# Shaping a minibinder against Csm2

The target is Csm2, a CRISPR system Cms protein from Gammaproteobacteria, and the sequence used here may be a single domain of it.

Target sequence: MNTQEINLKKMSPDLLSDFAEKLAENLKKNKNTNKQTQIRKFYDELSMWNNKVQFSKDKQSEYEKNAIFIKMMKAKVAYAAARKSGGNYLVSEDFKNFFDELITQIEDCETLKNAKLFMEAVMGYCKYFEEKNKNR

The starting design is an 80-residue minibinder: DPSEEDMRELADYYKRIFNEAKQEFLEEGEPKLDDFEYEKDMLLNTISDLIVLSDSEAFKEELRQMYEAYKQEFEEIVNQ

Predicted starting complex, target first:
Amino acid sequence: MNTQEINLKKMSPDLLSDFAEKLAENLKKNKNTNKQTQIRKFYDELSMWNNKVQFSKDKQSEYEKNAIFIKMMKAKVAYAAARKSGGNYLVSEDFKNFFDELITQIEDCETLKNAKLFMEAVMGYCKYFEEKNKNR
Amino acid sequence: DPSEEDMRELADYYKRIFNEAKQEFLEEGEPKLDDFEYEKDMLLNTISDLIVLSDSEAFKEELRQMYEAYKQEFEEIVNQ
Repeated sequence: MNTQEINLKKMSPDLLSDFAEKLAENLKKNKNTNKQTQIRKFYDELSMWNNKVQFSKDKQSEYEKNAIFIKMMKAKVAYAAARKSGGNYLVSEDFKNFFDELITQIEDCETLKNAKLFMEAVMGYCKYFEEKNKNR
Repeated sequence: DPSEEDMRELADYYKRIFNEAKQEFLEEGEPKLDDFEYEKDMLLNTISDLIVLSDSEAFKEELRQMYEAYKQEFEEIVNQ
């Protein structure tokens, strides 16, 4: 998966649509990994941090105060990628690399917001492909 | 620098997830054990990181007690 297409400082309509859909289709090819309930946990924590930051009086100050917790999510996704359940990894290496790149590009309150928007688009397409793959 | 309130909020988030996974294990048994253990690890690893980050020895001790309490709770539930 080519994560070089992701640029949280320069969000494009294609990133939130066609690229997010391609990424989600790839992540959901194997129905035994990247289950929606598992990857949603990473989205939910990212969304929690974004809400805390965006609803504060001084967004950049609030981001800086909590940046270390946001960056700690990289270790959590690495742990999930190394952990098996029922003989299958909880998340794929592609998901880990995608999420790592997303967190890496967060450097201020604006890139945090854009990370959440992109992850939200990917999660929507992941749900679509999960349901589509059940009917095959 | 994160405040103690911010650290408590993160811990509370993972406690909630741990409690949900615990309830699923209590209701469904062995098929949910791996998920319950995973969420136990997420909570304990998060508390451990907060211990390292805290500047207050009193708060570190509170977090250590929290760590041991959740570790013991998990062990008692899964070893019965």

The site on Csm2 is mostly helical. It mixes nonpolar and aromatic residues (Met48, Trp49, Ile68, Phe69, Met72, Tyr79) with charged ones (Lys41, Asp44, Glu45, Lys52, Lys76), and takes in a loop carrying Arg83 and Ser85.

None of these binders has been made or tested, so all structures and outcomes are computed predictions. Each trial makes substitutions in the best design so far, called the parent.

## 1. E39D+M42Y

The binder's Glu39 forms a salt bridge with target Lys41, while its Met42 rests against target Lys76 and Tyr79. Against Csm2, the E39D+M42Y form is predicted to perform far worse than the parent.

No reliable complex emerges. A rigid tyrosine may not fit where flexible methionine does, though the two substitutions are not separated here.

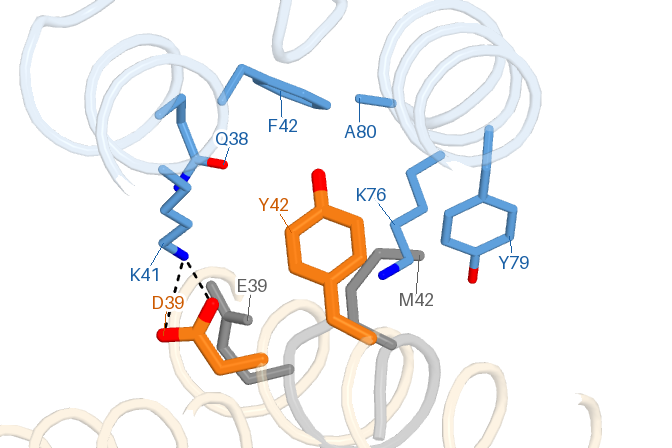
M42Y and E39D near target Lys41, Lys76 and Tyr79, with old side chains in gray, new ones in orange and target residues in blue. Each close-up shows one of several predicted models, with close polar atoms joined by dashes; the description keeps to bonds found in a majority of the models.

## 2. P2Q+Y38E+L53W

Binder Pro2 and Leu53 both cover target Ile68 and Phe69. Binder Tyr38 lies against target Tyr79, Ala80, Arg83 and Leu90 and hydrogen-bonds to Gln38. The P2Q+Y38E+L53W variant is predicted to bind much worse.

Its placement on the target is uncertain. Disturbing two packing patches at once could explain the loss.

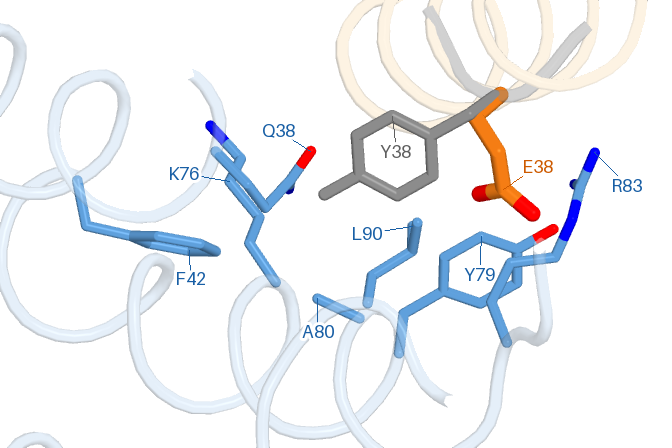
Y38E, with the variant laid onto the parent's pose, among target Gln38, Tyr79, Ala80, Arg83 and Leu90.

## 3. Y38D+L53A

The binder receives Y38D+L53A, replacing the ring beside target Tyr79 and the leucine on target Ile68 and Phe69. The predicted outcome for binding is a decline.

The new contacts cannot be read with confidence. Both replacements are smaller and one is charged, so lost nonpolar packing is a plausible cause.

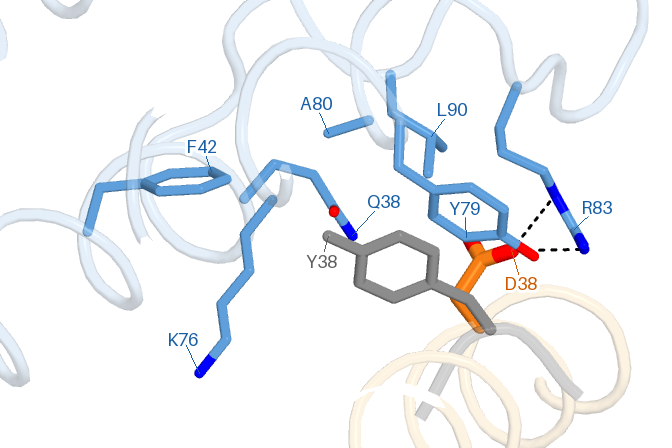
Y38D beside target Gln38, Tyr79, Arg83 and Leu90.

## 4. Y38L

Here only binder Tyr38 changes, at its seat against target Tyr79, Ala80, Arg83 and Leu90. The Y38L form is expected to perform worse than the parent, which remains the starting design.

This variant also lacks a dependable pose. Hydrophobicity alone seems insufficient, and the position probably needs tyrosine's broad ring, its hydroxyl, or both.

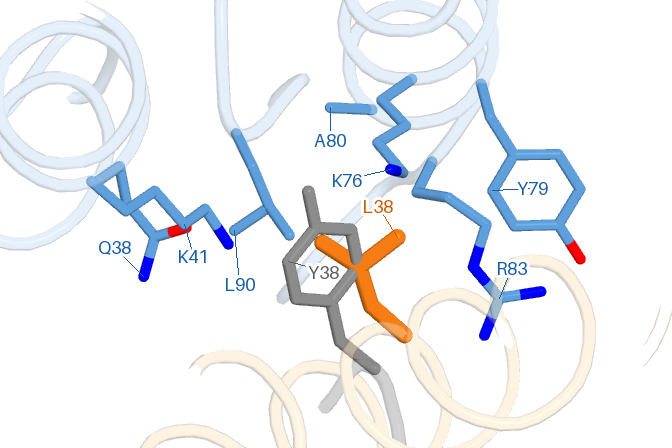
Y38L with target Gln38, Tyr79, Ala80 and Arg83.

## 5. Y13F

On the binder's first helix, Tyr13 touches target Glu45 and Met48 and hydrogen-bonds to the Glu45 backbone. The Y13F variant is predicted to bind far better, and it becomes the parent.

Phe13 keeps both neighbors and adds target Asp44. Binder Asp6 gains contacts with target Lys52 and Asn66, and binder Ile17 meets target Lys41, although a salt bridge to target Arg83 and the hydrogen bond to target Gln38 lapse. A hydroxyl is costly to strip of water and demands precise geometry, so removing it may let the ring settle more comfortably.

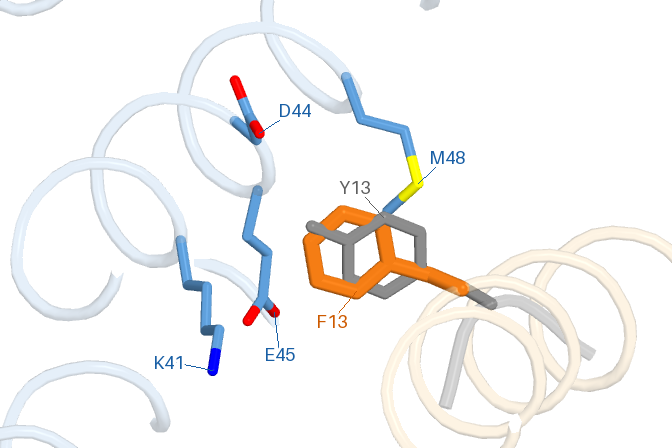
Y13F against target Lys41, Asp44, Glu45 and Met48.

## 6. M7R+E9M+E37W

The change is M7R+E9M+E37W. Binder Met7 sits on target Phe69, Glu9 pairs with target Lys52, and Glu37 grazes target Arg83. The computed result is a drop in binding.

Arg7 still meets target Phe69, and Trp37 adds little. Met9 lies against target Met48, Trp49 and Lys52 but cannot form a salt bridge, and binder Asp6 loses its own bridge to target Lys65. The added packing may not repay the poorer charge match near these lysines.

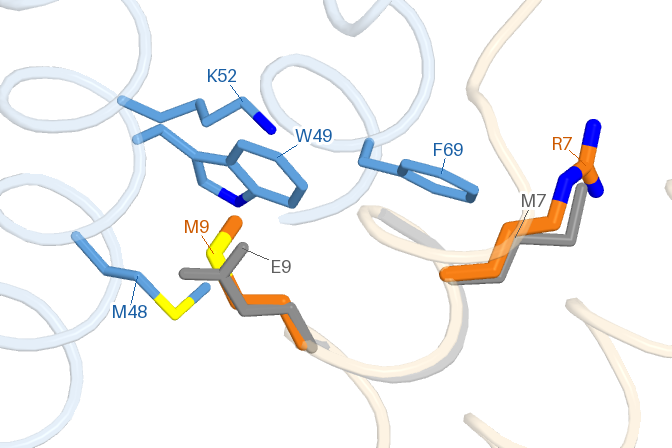
E9M and M7R near target Met48, Trp49, Lys52 and Phe69.

## 7. P2I+D41W

Binder Pro2 contacts target Ile68 and Phe69, while Asp41, on the binder's second helix, hydrogen-bonds to target Tyr79 and pairs with Arg83. In the prediction, the P2I+D41W form fares far worse than the parent.

No trustworthy arrangement is found. Tryptophan is bulky and cannot replace the salt bridge, which makes it a likely culprit, but losing the proline may matter too.

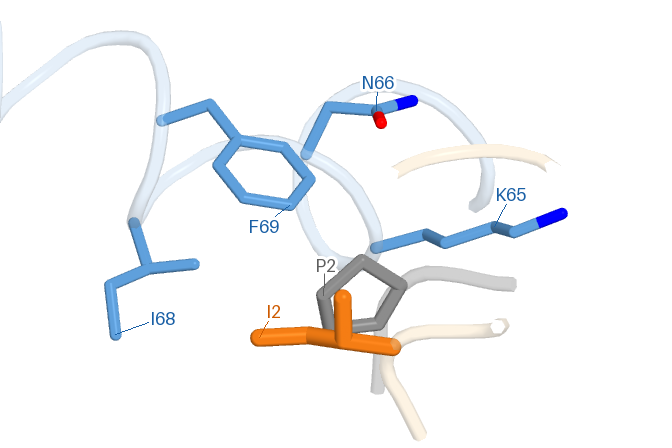
P2I beside target Lys65, Asn66, Ile68 and Phe69.

## 8. D1G+I17L

Asp1, at the binder's tip, only brushes target Lys65, and binder Ile17 leans on target Lys41. The D1G+I17L variant is predicted to bind better, so both substitutions are carried forward.

The new residues keep the same partners, and binder Tyr38 regains its hydrogen bond to target Gln38. The local contacts do not explain the gain, though leucine's greater preference for helices could contribute.

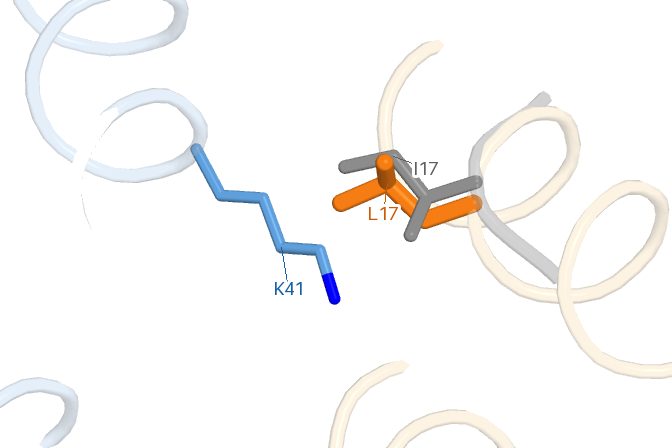
I17L next to target Lys41.

## 9. D6Y+L10E+Y14H

The binder's first helix takes D6Y+L10E+Y14H. Its Asp6 engages target Lys52 and Asn66, Leu10 nestles against target Trp49 and Phe69, and Tyr14 hydrogen-bonds to target Glu45 and Lys76. The predicted outcome is a steep decline in binding.

The binder cannot be placed reliably. Pushing a charged glutamate against two aromatic rings is probably costly, although all three substitutions may contribute.

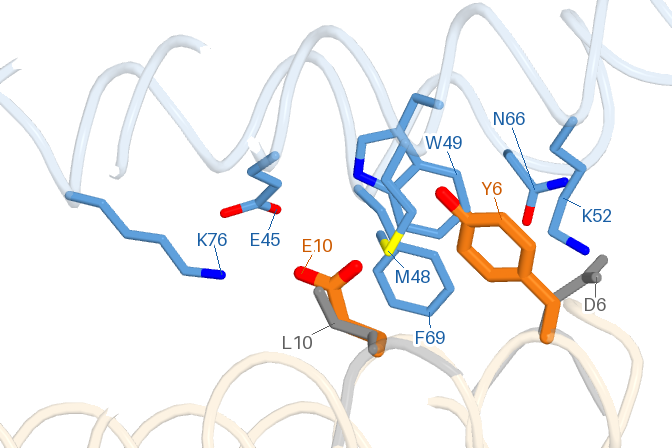
D6Y and L10E, with the variant laid onto the parent's pose, near target Trp49, Lys52, Asn66 and Phe69.

## 10. E9K+E37V+L50D

Binder Glu9 touches target Met48 and pairs with Lys52, Glu37 skims target Arg83, and Leu50 covers target Phe69. Against the target, the E9K+E37V+L50D form is computed to perform far worse than the parent.

Lys9 now puts a positive charge beside target Lys52, Asp50 hardly reaches Phe69, and Val37 stays peripheral. Charge repulsion and lost hydrophobic cover are both likely causes.

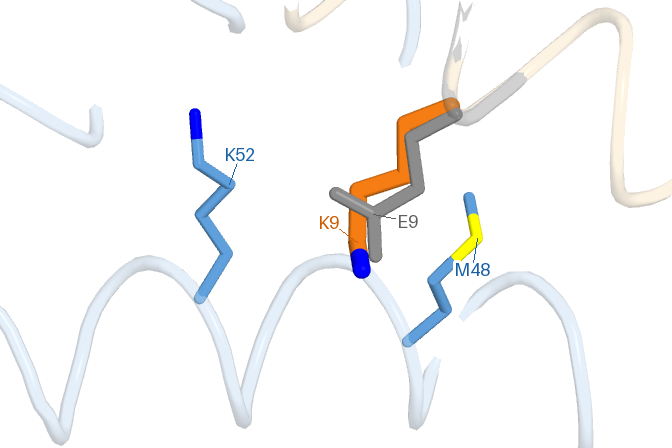
E9K beside target Met48 and Lys52.

## 11. P2D+L17Y+D49L

In the parent, Pro2 rests on target Phe69, Leu17 on target Lys41 and Asp49 on target Met72. The P2D+L17Y+D49L variant is expected to bind much worse.

Tyr17 adds a hydrogen bond to target Asp44, and Leu49 reaches target Phe69. However, Asp2 leaves that ring for a glancing contact with target Lys65, and binder Asp6 lets go of target Asn66. A loosened N-terminal end may outweigh the additions.

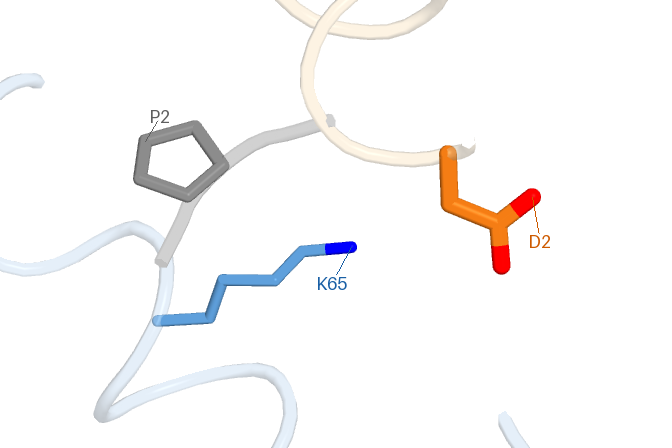
P2D near target Lys65, with the parent laid onto the variant's pose.

## 12. F13Y+D35E

This trial applies F13Y+D35E. Binder Phe13 lies across target Asp44, Glu45 and Met48, and binder Asp35 hydrogen-bonds to target Ser85. The outcome is a fall in predicted binding.

Tyr13 bonds to the backbone of target Lys41 but leaves Met48, while Glu35 loses the bond to Ser85. This agrees with trial 5 in suggesting that the hydroxyl is unwelcome, though D35E may share the blame.

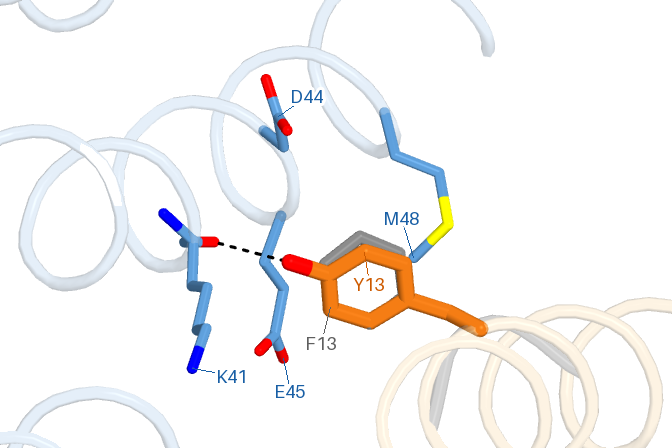
F13Y among target Lys41, Asp44, Glu45 and Met48.

## 13. E37S+L50F

Binder Glu37 makes marginal contact with target Arg83, and binder Leu50 sits against target Phe69. The E37S+L50F form is predicted to do far worse than the parent.

Ser37 hydrogen-bonds to target Arg83 and Phe50 still meets Phe69, so these contacts do not explain the drop. Elsewhere, binder Glu9 loses target Met48 and binder Tyr38 loses its bond to target Gln38, perhaps because the larger ring shifts the binder.

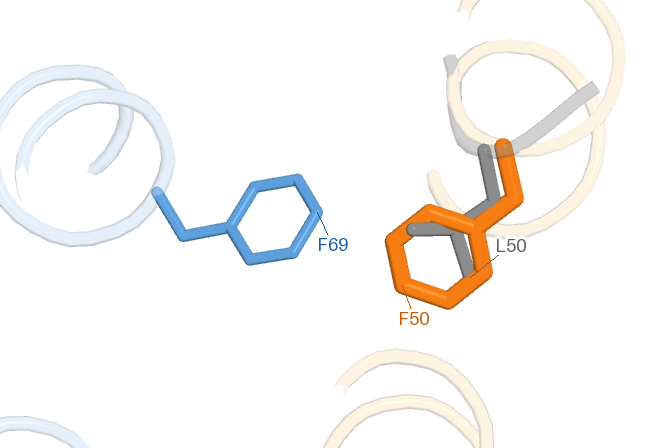
L50F against target Phe69.

## 14. D6H+T46D

The substitutions are D6H+T46D. Binder Asp6 pairs with target Lys52 and hydrogen-bonds to Asn66, but lies near the like-charged Glu62. Binder Thr46 scarcely reaches target Lys76. The computed outcome is a large decline in binding.

The new contacts look attractive: His6 hydrogen-bonds to target Glu62 and Asn66, and Asp46 pairs with target Lys76. They leave the result unexplained. Histidine may crowd its site, or aspartate may be costly to bury in the second helix.

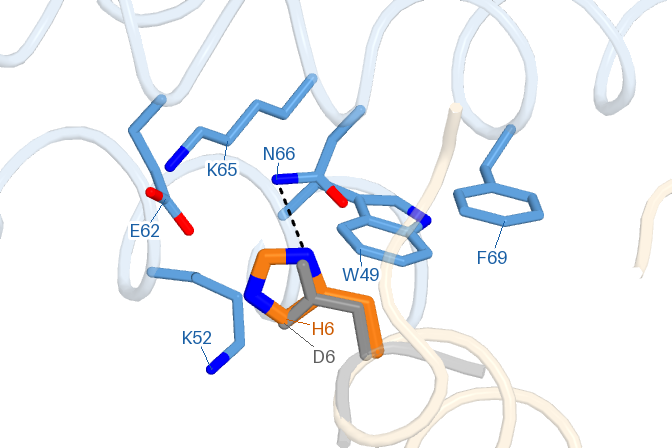
D6H among target Trp49, Lys52, Glu62 and Asn66.

## 15. D6S+E39D+D49A

Binder Asp6 sits among target Lys52, Glu62 and Asn66, Glu39 pairs with target Lys41, and Asp49 lies on target Met72. The D6S+E39D+D49A variant is predicted to bind better and becomes the parent.

Ser6 gives up the salt bridge to target Lys52 but keeps the Asn66 hydrogen bond and touches Trp49. Asp39 retains the pairing with target Lys41, and Ala49 only grazes Met72. Removing negative charge near target Glu62 and nonpolar Met72 may help, but no single substitution can be credited.

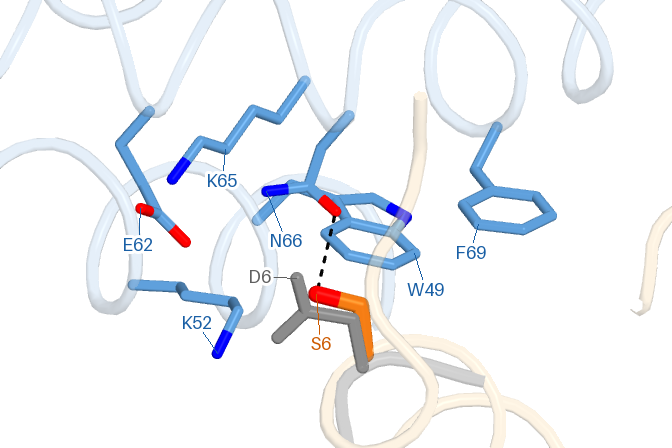
D6S with target Trp49, Lys52, Glu62 and Asn66.

## 16. L10W

One substitution, L10W, enlarges the binder residue resting on target Trp49 and Phe69. The predicted outcome for binding is a decline, so leucine stays.

Trp10 keeps both partners, reaches target Met72 and Lys76, and hydrogen-bonds to Glu45. Yet binder Met7 and Leu53 lose target Phe69, and binder Tyr14 loses its bond to target Lys76. The large ring appears to win contacts at its neighbors' expense.

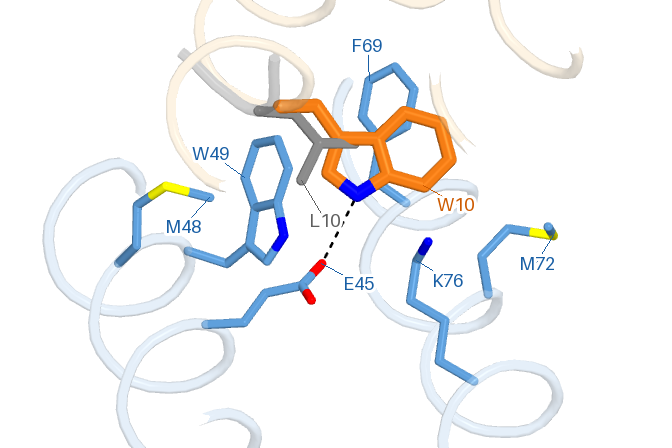
L10W among target Glu45, Trp49, Phe69, Met72 and Lys76.

## The resulting design

The best design is the variant from trial 15. It carries D1G+D6S+Y13F+I17L+E39D+D49A and is predicted to bind far better than the start, with a confidently modelled interface.

Final sequence: GPSEESMRELADFYKRLFNEAKQEFLEEGEPKLDDFEYDKDMLLNTISALIVLSDSEAFKEELRQMYEAYKQEFEEIVNQ

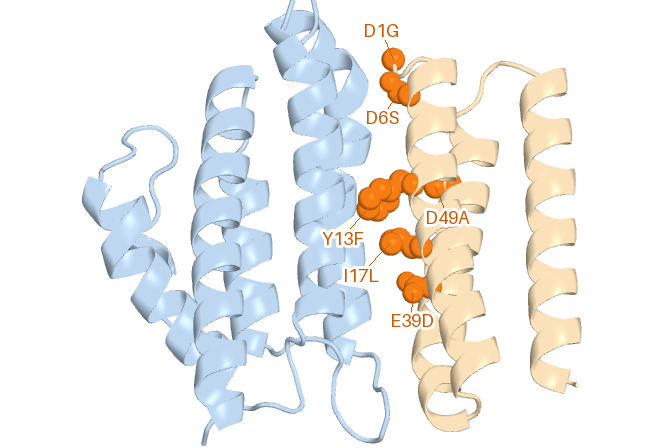
The whole final complex, with the target in pale blue, the binder in pale orange and side chains that differ from the start as orange spheres.

## What Csm2 wants from a binder

The predictions favor two aromatic anchors, each supported by a single substitution. Binder position 13 prefers phenylalanine to tyrosine against target Asp44, Glu45 and Met48. Position 38 prefers tyrosine to leucine beside target Tyr79 and Arg83.

Around target Trp49, Ile68 and Phe69, they favor moderately sized nonpolar side chains: the binder's Pro2, Met7, Leu10, Leu50 and Leu53. Binder Leu17 and Met42 add packing against target Lys41 and Lys76, respectively.

The favored design answers the target's positive charges with acids, placing binder Glu5 and Glu9 at Lys52, Asp39 at Lys41, and Glu37 and Asp41 at Arg83. Hydrogen bonds run from binder Ser6 to target Asn66, from Tyr14 to target Glu45 and Lys76, and from Asp35 to target Ser85. None of these polar positions is varied alone, so their individual worth is less certain.

The predictions argue against acids at binder positions 2, 10, 38 and 50, a positive charge facing target Lys52, and oversized rings around target Phe69. An extra hydrogen bond or salt bridge does not guarantee better predicted binding, so judge each new contact alongside what its neighbors lose.